# Reshaping a minibinder's interface with a fungal lectin-domain protein

Target, a ricin B lectin domain-containing protein from *Suillus subaureus* (possibly one domain of it): MSVHGIVQNVKWPELVLTPKDGGLVGEKYGGTATQRWIGKYKWDPKTQGYLGTVKNDGSGDYLAWNTDTKAVMSPKEHWWQVVFQGGHVGFQVPHTAQSPAAFRTLQLEADKSVILKNQEGTLIDAQLWDILEG

Starting design, a 66-residue minibinder: QRRLRMSARSRHTRFLFLAMFFFQSLANGNSEAAVIWRELQRLIRDDPELEREFQRMYEEVMRARQ

Predicted structure:
Amino acid sequence: MSVHGIVQNVKWPELVLTPKDGGLVGEKYGGTATQRWIGKYKWDPKTQGYLGTVKNDGSGDYLAWNTDTKAVMSPKEHWWQVVFQGGHVGFQVPHTAQSPAAFRTLQLEADKSVILKNQEGTLIDAQLWDILEG
Amino acid sequence: QRRLRMSARSRHTRFLFLAMFFFQSLANGNSEAAVIWRELQRLIRDDPELEREFQRMYEEVMRARQ
């Protein structure tokens, strides 16, 4: 199943997920296809939760991670663990129940950069997003 | 102050995330499942298309438990 729209940050609702220079930032919505996303979701019995891809409508590239603290854009599908909290969503790099390592979580920073932040427990507003019709 | 009516696409998006949250909460024994269910029922009670989609999503979750 899929959802199309902008990905608005809960802490800074004027800023939406935006690709920039191979990474991601929060920017004001400008109405462009590069600021619209296609989310595809599937049930994963291993985690008893949902996995999701976040594909850019403009470029066709995917929201992705690497070994660094930055979120990146990639031509390859990346399946995020989806966190549901307070009517919002968060995105975590997949982790196993046997390896409760740092829950690398998509987060918007005050300087508008988008990073992967280690987060155990309840997500903060900077890590929560609303997917809205754009 | 009046409430604005959501578009059909925005309503469908809200339905999808509530449904996913509900199934995840139910599978993990999270007490929020009951609260989510009440809001979901408000969306699907008068919308047969959403009700059918909810049943399809439920069947997918149950089938994958095999």

The site is formed mostly by target strands. Met1, Val3, Tyr41, Tyr50, Phe84, Val89 and Ile131 make a largely hydrophobic centre, flanked by acidic Glu133 on one side and Trp43, Pro45 and Gln48 on the other. The binder lays helix 1 across this surface, while helix 3 touches Met1, Trp43 and Pro45.

All structures and outcomes here are computed from models of the interface, and none is measured. Each round modifies the best design so far and is compared with it. Replacements always refer to the binder.

## Helix 1 and its helix 3 neighbours

Round 1 applies p.Phe17Leu/p.Met20Phe/p.Glu60Asp/p.Ala64Gly and gives a far poorer predicted binder. No reliable complex emerges. Originally, binder Phe17 covers target Val3, Tyr41, Val89 and Ile131, while binder Met20 lies against Met1, Tyr41, Tyr50 and Phe84. Shrinking one and stiffening the other may spoil the fit, although the helix 3 replacements could also contribute.

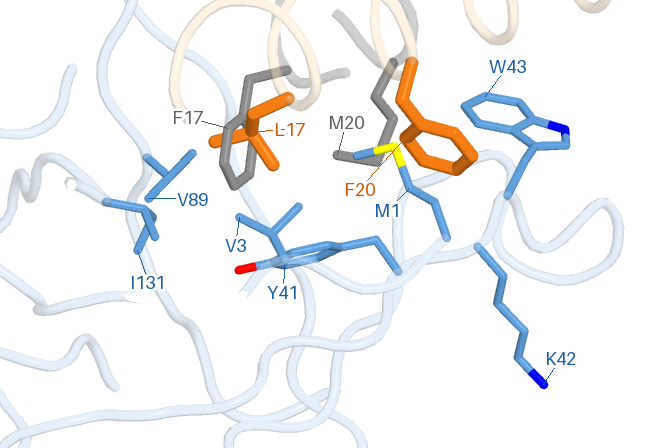
Binder p.Phe17Leu/p.Met20Phe near target Met1, Val3, Tyr41 and Ile131, with old side chains gray, new ones orange and target residues blue. Only one of the repeated predictions is pictured each time, with dashes for its possible hydrogen bonds; the description keeps to bonds found in a majority of the models.

With p.Phe21Tyr/p.Phe23Arg/p.Glu60Gln/p.Ala64Gly, round 2 is also a much poorer predicted binder. Binder Tyr21 still rests on target Phe84, and binder Arg23 keeps Tyr50 and adds Trp43. However, Gly64 lets go of target Pro45, and the binder's Gln24, Asn28 and Met57 each lose contact with a target partner. The interface seems to loosen beyond the replaced positions.

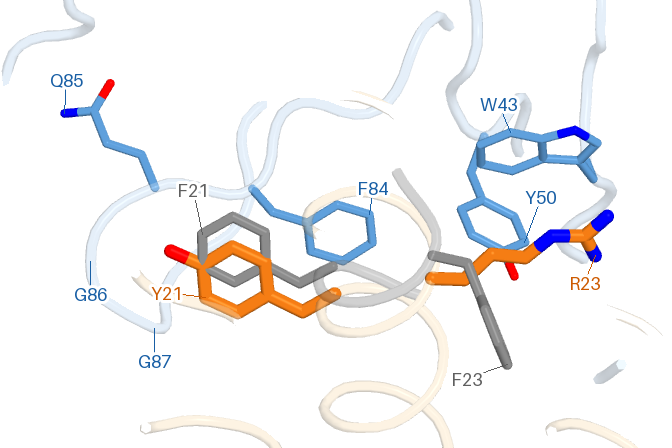
Binder p.Phe21Tyr/p.Phe23Arg beside target Trp43, Tyr50 and Phe84.

Round 3 tests p.Ser10Ala/p.Thr13Arg/p.Phe23Tyr/p.Gln24Asp, a far poorer predicted binder. The binder adopts a different pose. Its Arg13 hydrogen-bonds to the backbone of target Leu132 and Glu133, and its Asp24 to Tyr50. Meanwhile, position 10 loses its bond to Glu133, position 13 leaves Val3, and position 23 leaves Tyr50. New hydrogen bonds need not compensate for a displaced interface.

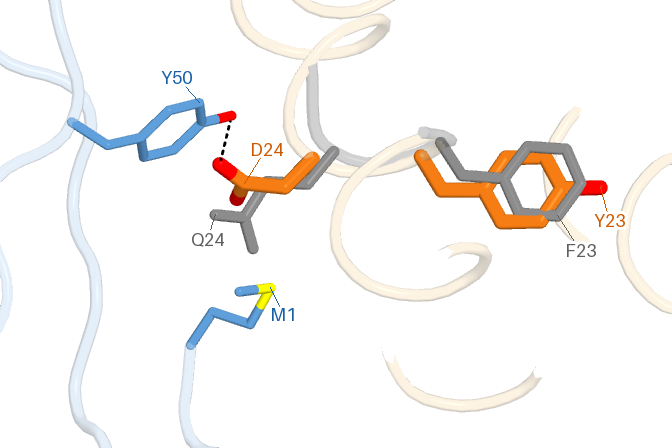
Binder p.Gln24Asp/p.Phe23Tyr near target Met1 and Tyr50, with the old binder laid onto the new pose.

In round 4, p.Arg9His/p.Ser10Tyr/p.Ala27Asp/p.Met57Trp makes a much poorer predicted binder. Its placement is uncertain. The replacements remove the arginine and serine that engage target Glu133, put a charge where alanine meets Trp43, and add bulk beside Met1. Any of these could be responsible.

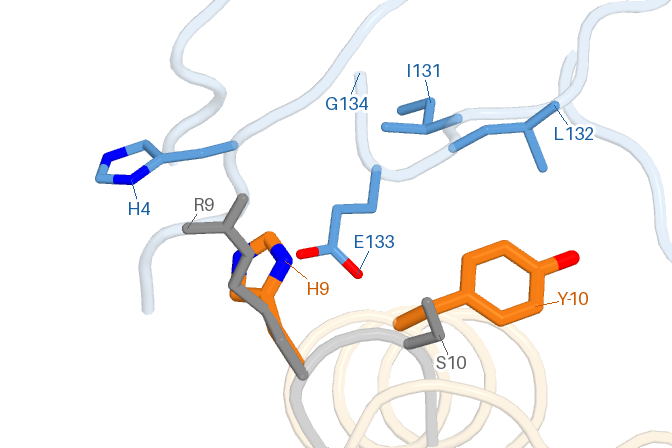
Binder p.Arg9His/p.Ser10Tyr near target His4, Leu132 and Glu133.

## Around target Tyr50 and Phe84

Round 5 makes p.Gln24Leu alone, and the result is a far poorer predicted binder. It has no dependable pose. Binder Gln24 sits against target Gly49 and Phe84 and hydrogen-bonds to the Tyr50 backbone. Leucine cannot form that bond, and may be ill suited to a spot lined partly by polar backbone atoms.

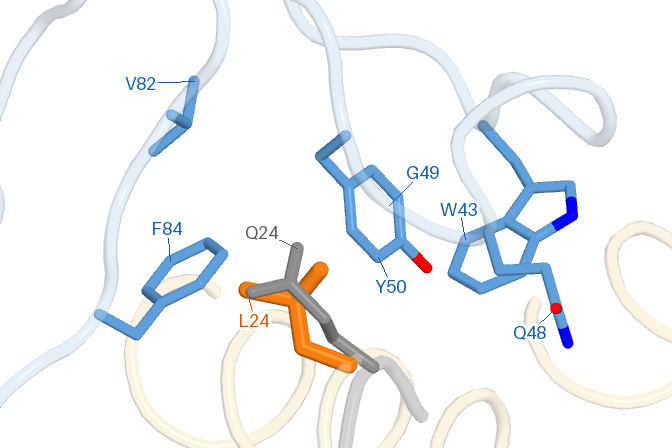
Binder p.Gln24Leu near target Gly49, Tyr50 and Phe84, with the variant laid onto the earlier pose.

Round 6 tries p.Gln24Arg, again a far poorer predicted binder. The model cannot settle on a complex. Arginine can donate hydrogen bonds, so that ability alone is insufficient here. Its length or charge may be hard to accommodate against target Phe84.

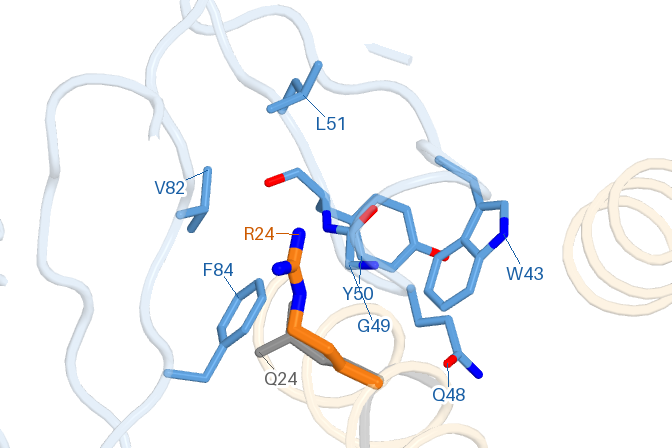
Binder p.Gln24Arg near target Gln48, Tyr50 and Phe84, with the variant laid onto the earlier pose.

Round 7 introduces p.Phe21Trp and yields a better predicted binder. Phenylalanine touches only target Phe84, whereas the broader indole also reaches the loop residues Gly86 and Gly87. Glycines leave their backbone accessible to a flat ring, and this extra coverage plausibly helps in this design. The Trp21 variant becomes the best design so far.

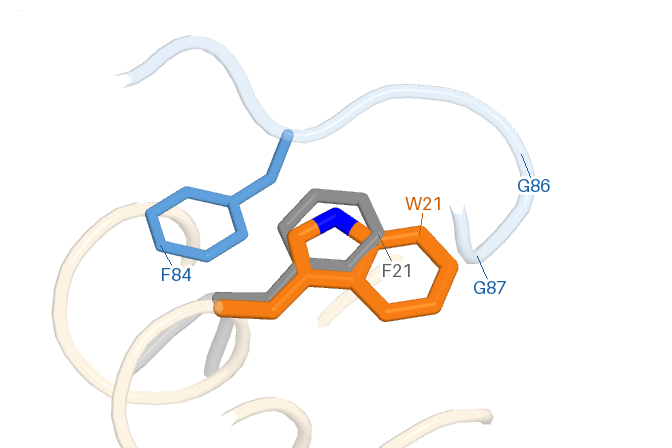
Binder p.Phe21Trp beside target Phe84, Gly86 and Gly87.

For round 8, p.Arg9Lys/p.Ser10Arg/p.Phe23Arg/p.Gln24Tyr produces a much poorer predicted binder. No trustworthy pose is found. Both the serine bonded to target Glu133 and the ring against Tyr50 give way to arginine. A bulky tyrosine at position 24 is another suspect, given the earlier single replacements there.

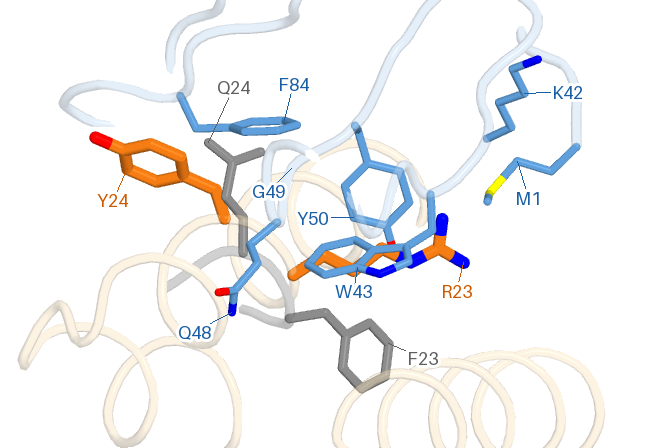
Binder p.Gln24Tyr/p.Phe23Arg near target Trp43, Tyr50 and Phe84, with the variant laid onto the earlier pose.

## The flanks at target Trp43 and Val3

Round 9, p.Ala64Ser, is neither a better nor a poorer predicted binder to any clear degree. Serine preserves the contact with target Pro45 and adds a hydrogen bond to Trp43. At the interface rim, such a bond may do little more than replace one to water. The binder keeps Ala64.

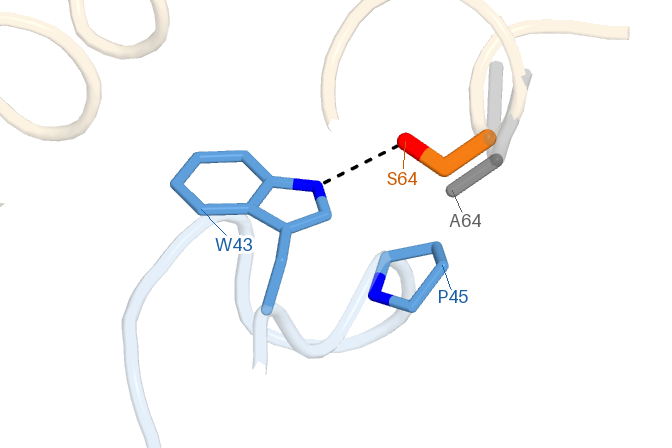
Binder p.Ala64Ser beside target Trp43 and Pro45.

Round 10 combines p.Arg9Lys/p.Thr13Ile/p.Leu16Val/p.Gln24Thr into a better predicted binder. Binder Lys9 stays against target Glu133 and gains hydrogen bonds to His4, including its backbone. Ile13 extends from target Val3 to Ile131 and Glu133, and Val16 touches both Met1 and Val3.

There are losses too. Binder Thr24 retains Phe84 but gives up Gly49 and the Tyr50 backbone bond, showing that this bond is dispensable here, and binder Met20 leaves Met1. Broader hydrophobic packing by Ile13 is a plausible source of the gain, but no replacement is isolated. All four are carried forward with Trp21.

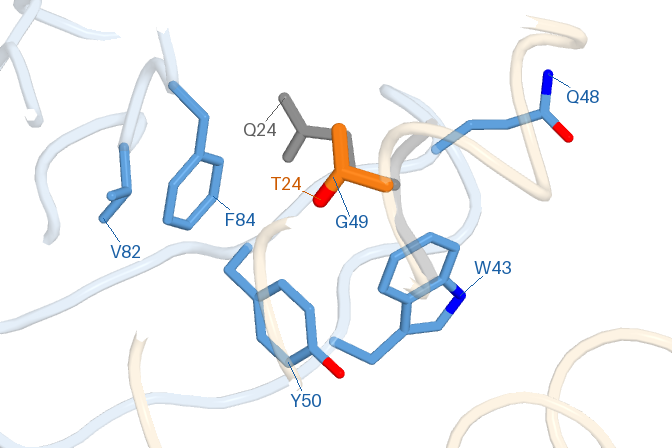
Binder p.Gln24Thr near target Gly49, Tyr50 and Phe84.

In round 11, p.Ile13Arg/p.Thr24Lys/p.Ala27Leu/p.Ala64Ser gives a far poorer predicted binder. The binding mode is unresolved. Long, charged side chains replace the residues against target Val3 and Phe84, and leucine may crowd Trp43. Ser64, harmless alone earlier, is the least likely cause.

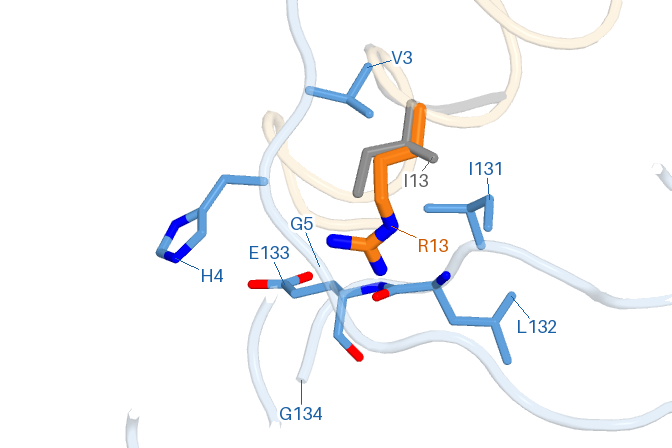
Binder p.Ile13Arg near target Val3, Ile131 and Glu133, with the variant laid onto the earlier pose.

## The hydrophobic centre and its borders

Round 12 changes one residue, p.Met20Glu, for a far poorer predicted binder. No convincing complex remains. Methionine nestles among target Tyr41, Tyr50 and Phe84, where its flexible, nonpolar chain suits the aromatic rings. Glutamate would probably have to shed water there without a positive partner to compensate.

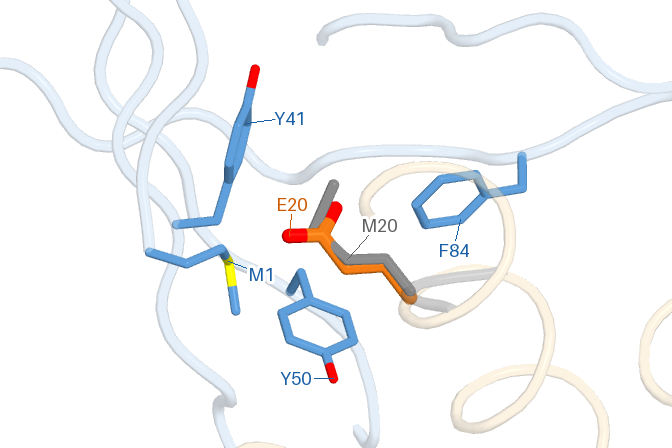
Binder p.Met20Glu among target Met1, Tyr41, Tyr50 and Phe84, with the variant laid onto the earlier pose.

Round 13 places the same acid next door with p.Trp21Glu, and is about as good a predicted binder as the best design so far. Glutamate retains target Phe84 but loses Gly86 and Gly87. Position 21 may be exposed enough to keep a charge hydrated. The loop contacts that accompanied the gain in round 7 appear unnecessary in this background, for reasons the contacts do not reveal. Trp21 stays.

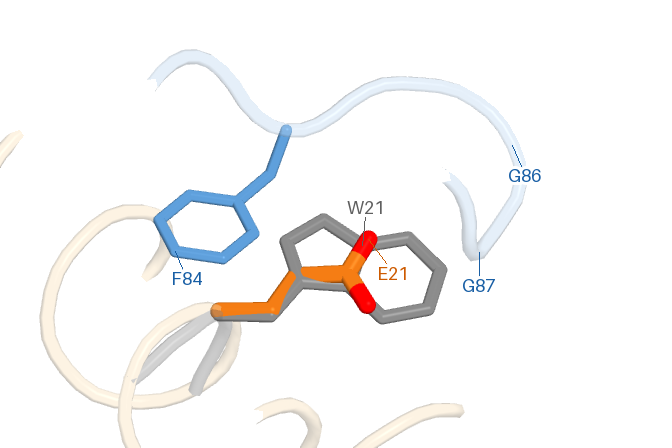
Binder p.Trp21Glu beside target Phe84, Gly86 and Gly87.

The charge reversal p.Lys9Glu in round 14 leaves an essentially equal predicted binder. The hydrogen bonds to target His4 disappear, and the new acid sits close to the like-charged Glu133. Water may screen the repulsion at this edge. Lys9 is retained, but its bonds look an unlikely explanation for round 10.

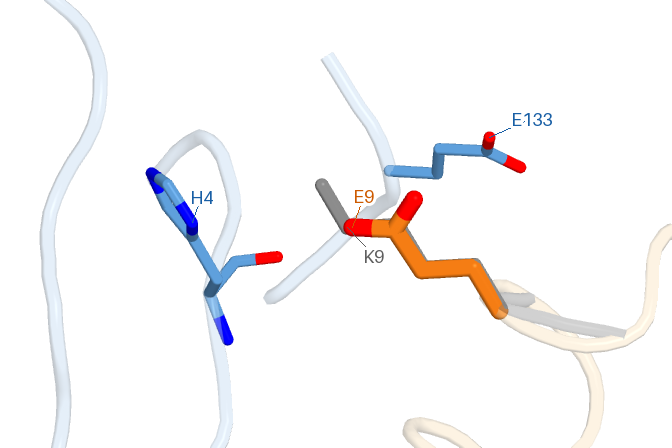
Binder p.Lys9Glu near target His4 and Glu133.

Round 15 uses p.Phe17Val and gives a comparable predicted binder. Valine surrenders target Val3, Tyr41, Val89 and Ile131 and touches Phe84 instead. Binder Val16 now reaches Tyr41, and binder Ile13 reaches Leu132, so neighbours may make up for the missing ring. Phe17 remains in place.

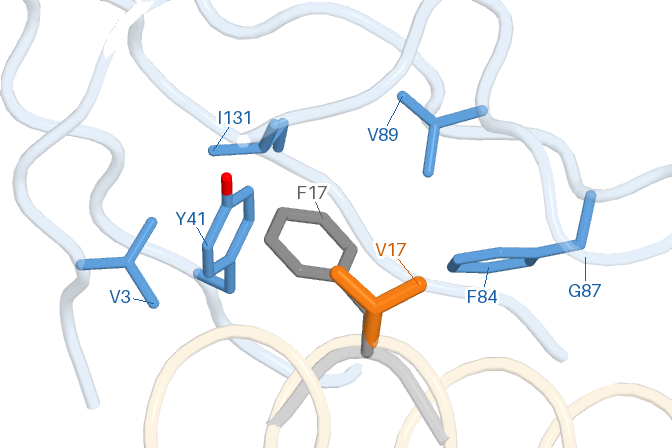
Binder p.Phe17Val near target Val3, Tyr41, Phe84, Val89 and Ile131.

## Across the binding face

Round 16, p.Lys9Arg/p.Thr24Val/p.Ala27Gly/p.Glu60Phe, is a much poorer predicted binder. It cannot be placed with confidence. Valine resembles the threonine against target Phe84 but lacks its hydroxyl. Glycine removes the methyl against Trp43 and may weaken the helix, while phenylalanine cannot make the hydrogen bond that binder Glu60 now forms with the Trp43 backbone. These effects cannot be separated.

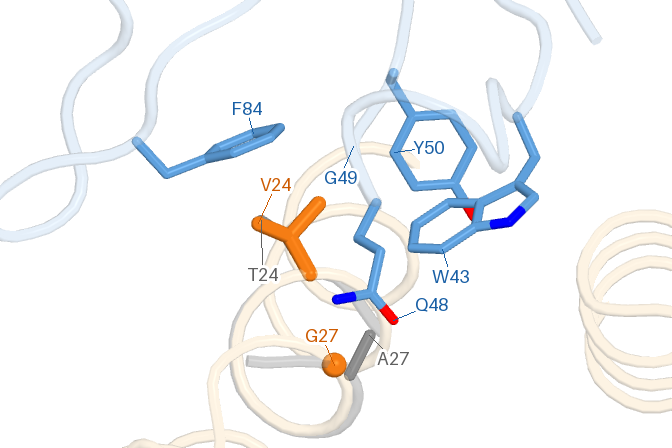
Binder p.Thr24Val/p.Ala27Gly near target Trp43, Tyr50 and Phe84, with the variant laid onto the earlier pose.

With p.Ser7Ala/p.Ser10Lys/p.Met20Ala/p.Val61Pro, round 17 gives a far poorer predicted binder. Again the pose is unreliable. Both serines bonded to target Glu133 are gone, alanine is probably too short to fill the aromatic site at position 20, and proline may distort helix 3 where it meets target Trp43.

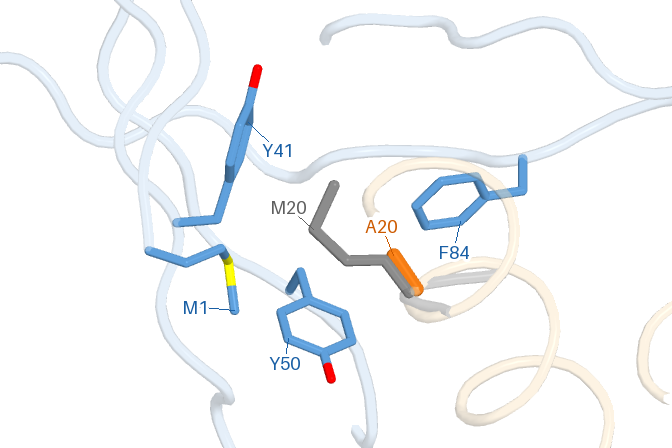
Binder p.Met20Ala among target Tyr41, Tyr50 and Phe84, with the variant laid onto the earlier pose.

Round 18 brings together p.Val16Ile/p.Phe17Leu/p.Trp21Glu/p.Ala64Ser, making a similarly good predicted binder. Of the former partners of position 17, leucine keeps only target Ile131, but binder Ile16 picks up Tyr41 and binder Met20 regains Met1. Glu21 and Ser64 behave as they do individually. Neighbours again seem to compensate, which suggests that Leu17 alone does not explain round 1. None of these replacements is kept.

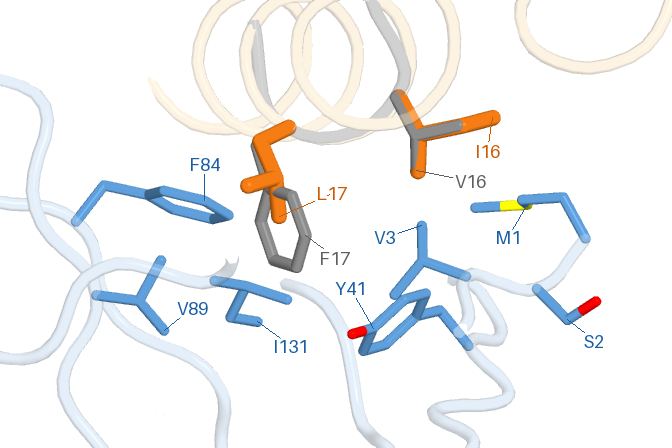
Binder p.Phe17Leu/p.Val16Ile near target Met1, Val3, Tyr41 and Ile131.

Round 19 applies p.Ser7Asn/p.Met20Gly/p.Met57Phe/p.Val61Ile and is a poorer predicted binder. Binder Asn7, Phe57 and Ile61 maintain the contacts with target Glu133, Met1 and Trp43, respectively. Gly20, however, only grazes the aromatic site, and binder Phe17 moves from Val3, Tyr41 and Ile131 toward Phe84, Gly87 and His88. Losing the methionine is the likeliest cause, though it is not tested alone here.

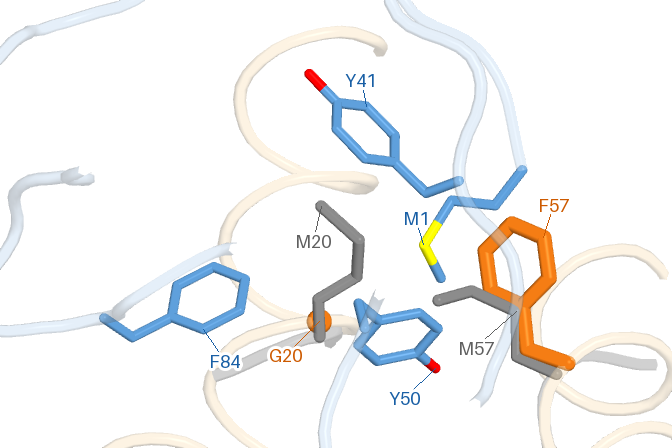
Binder p.Met20Gly/p.Met57Phe near target Met1, Tyr41, Tyr50 and Phe84.

## The resulting interface

The overall best is the design from round 10, carrying p.Arg9Lys/p.Thr13Ile/p.Leu16Val/p.Phe21Trp/p.Gln24Thr. It is a better predicted binder than the start, and its interface is modelled with confidence.

Final sequence: QRRLRMSAKSRHIRFVFLAMWFFTSLANGNSEAAVIWRELQRLIRDDPELEREFQRMYEEVMRARQ

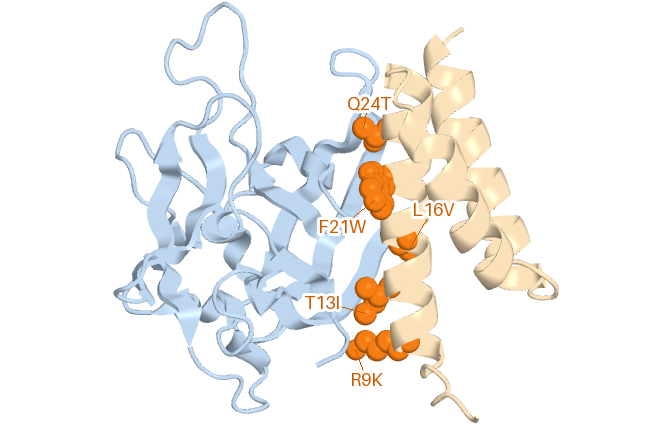
The final complex, with the target pale blue, the binder pale orange and side chains that differ from the start shown as orange spheres.

The predictions favor a nonpolar stripe along binder helix 1. Met20 belongs against target Tyr41, Tyr50 and Phe84: glutamate there is very damaging, and every combination that replaces it does worse. Ile13, Val16 and Phe17 cover the neighbouring patch around target Val3, with smaller hydrophobic residues tolerated at 17. At position 24, the models favor a modest, uncharged polar side chain, threonine or glutamine. Leucine and arginine are the clearest choices to avoid there.

The borders are more forgiving. Trp21 improves the starting design in the predictions, yet positions 9 and 21 later accept glutamate, and 64 accepts serine. On weaker evidence, drawn only from combined replacements, the models favor keeping binder Ser10 by target Glu133, Phe23 on Tyr50, and Ala27 and Glu60 by Trp43. Overall, they favor well-fitted central packing over added hydrogen bonds at the rim, with charge kept out of the aromatic centre.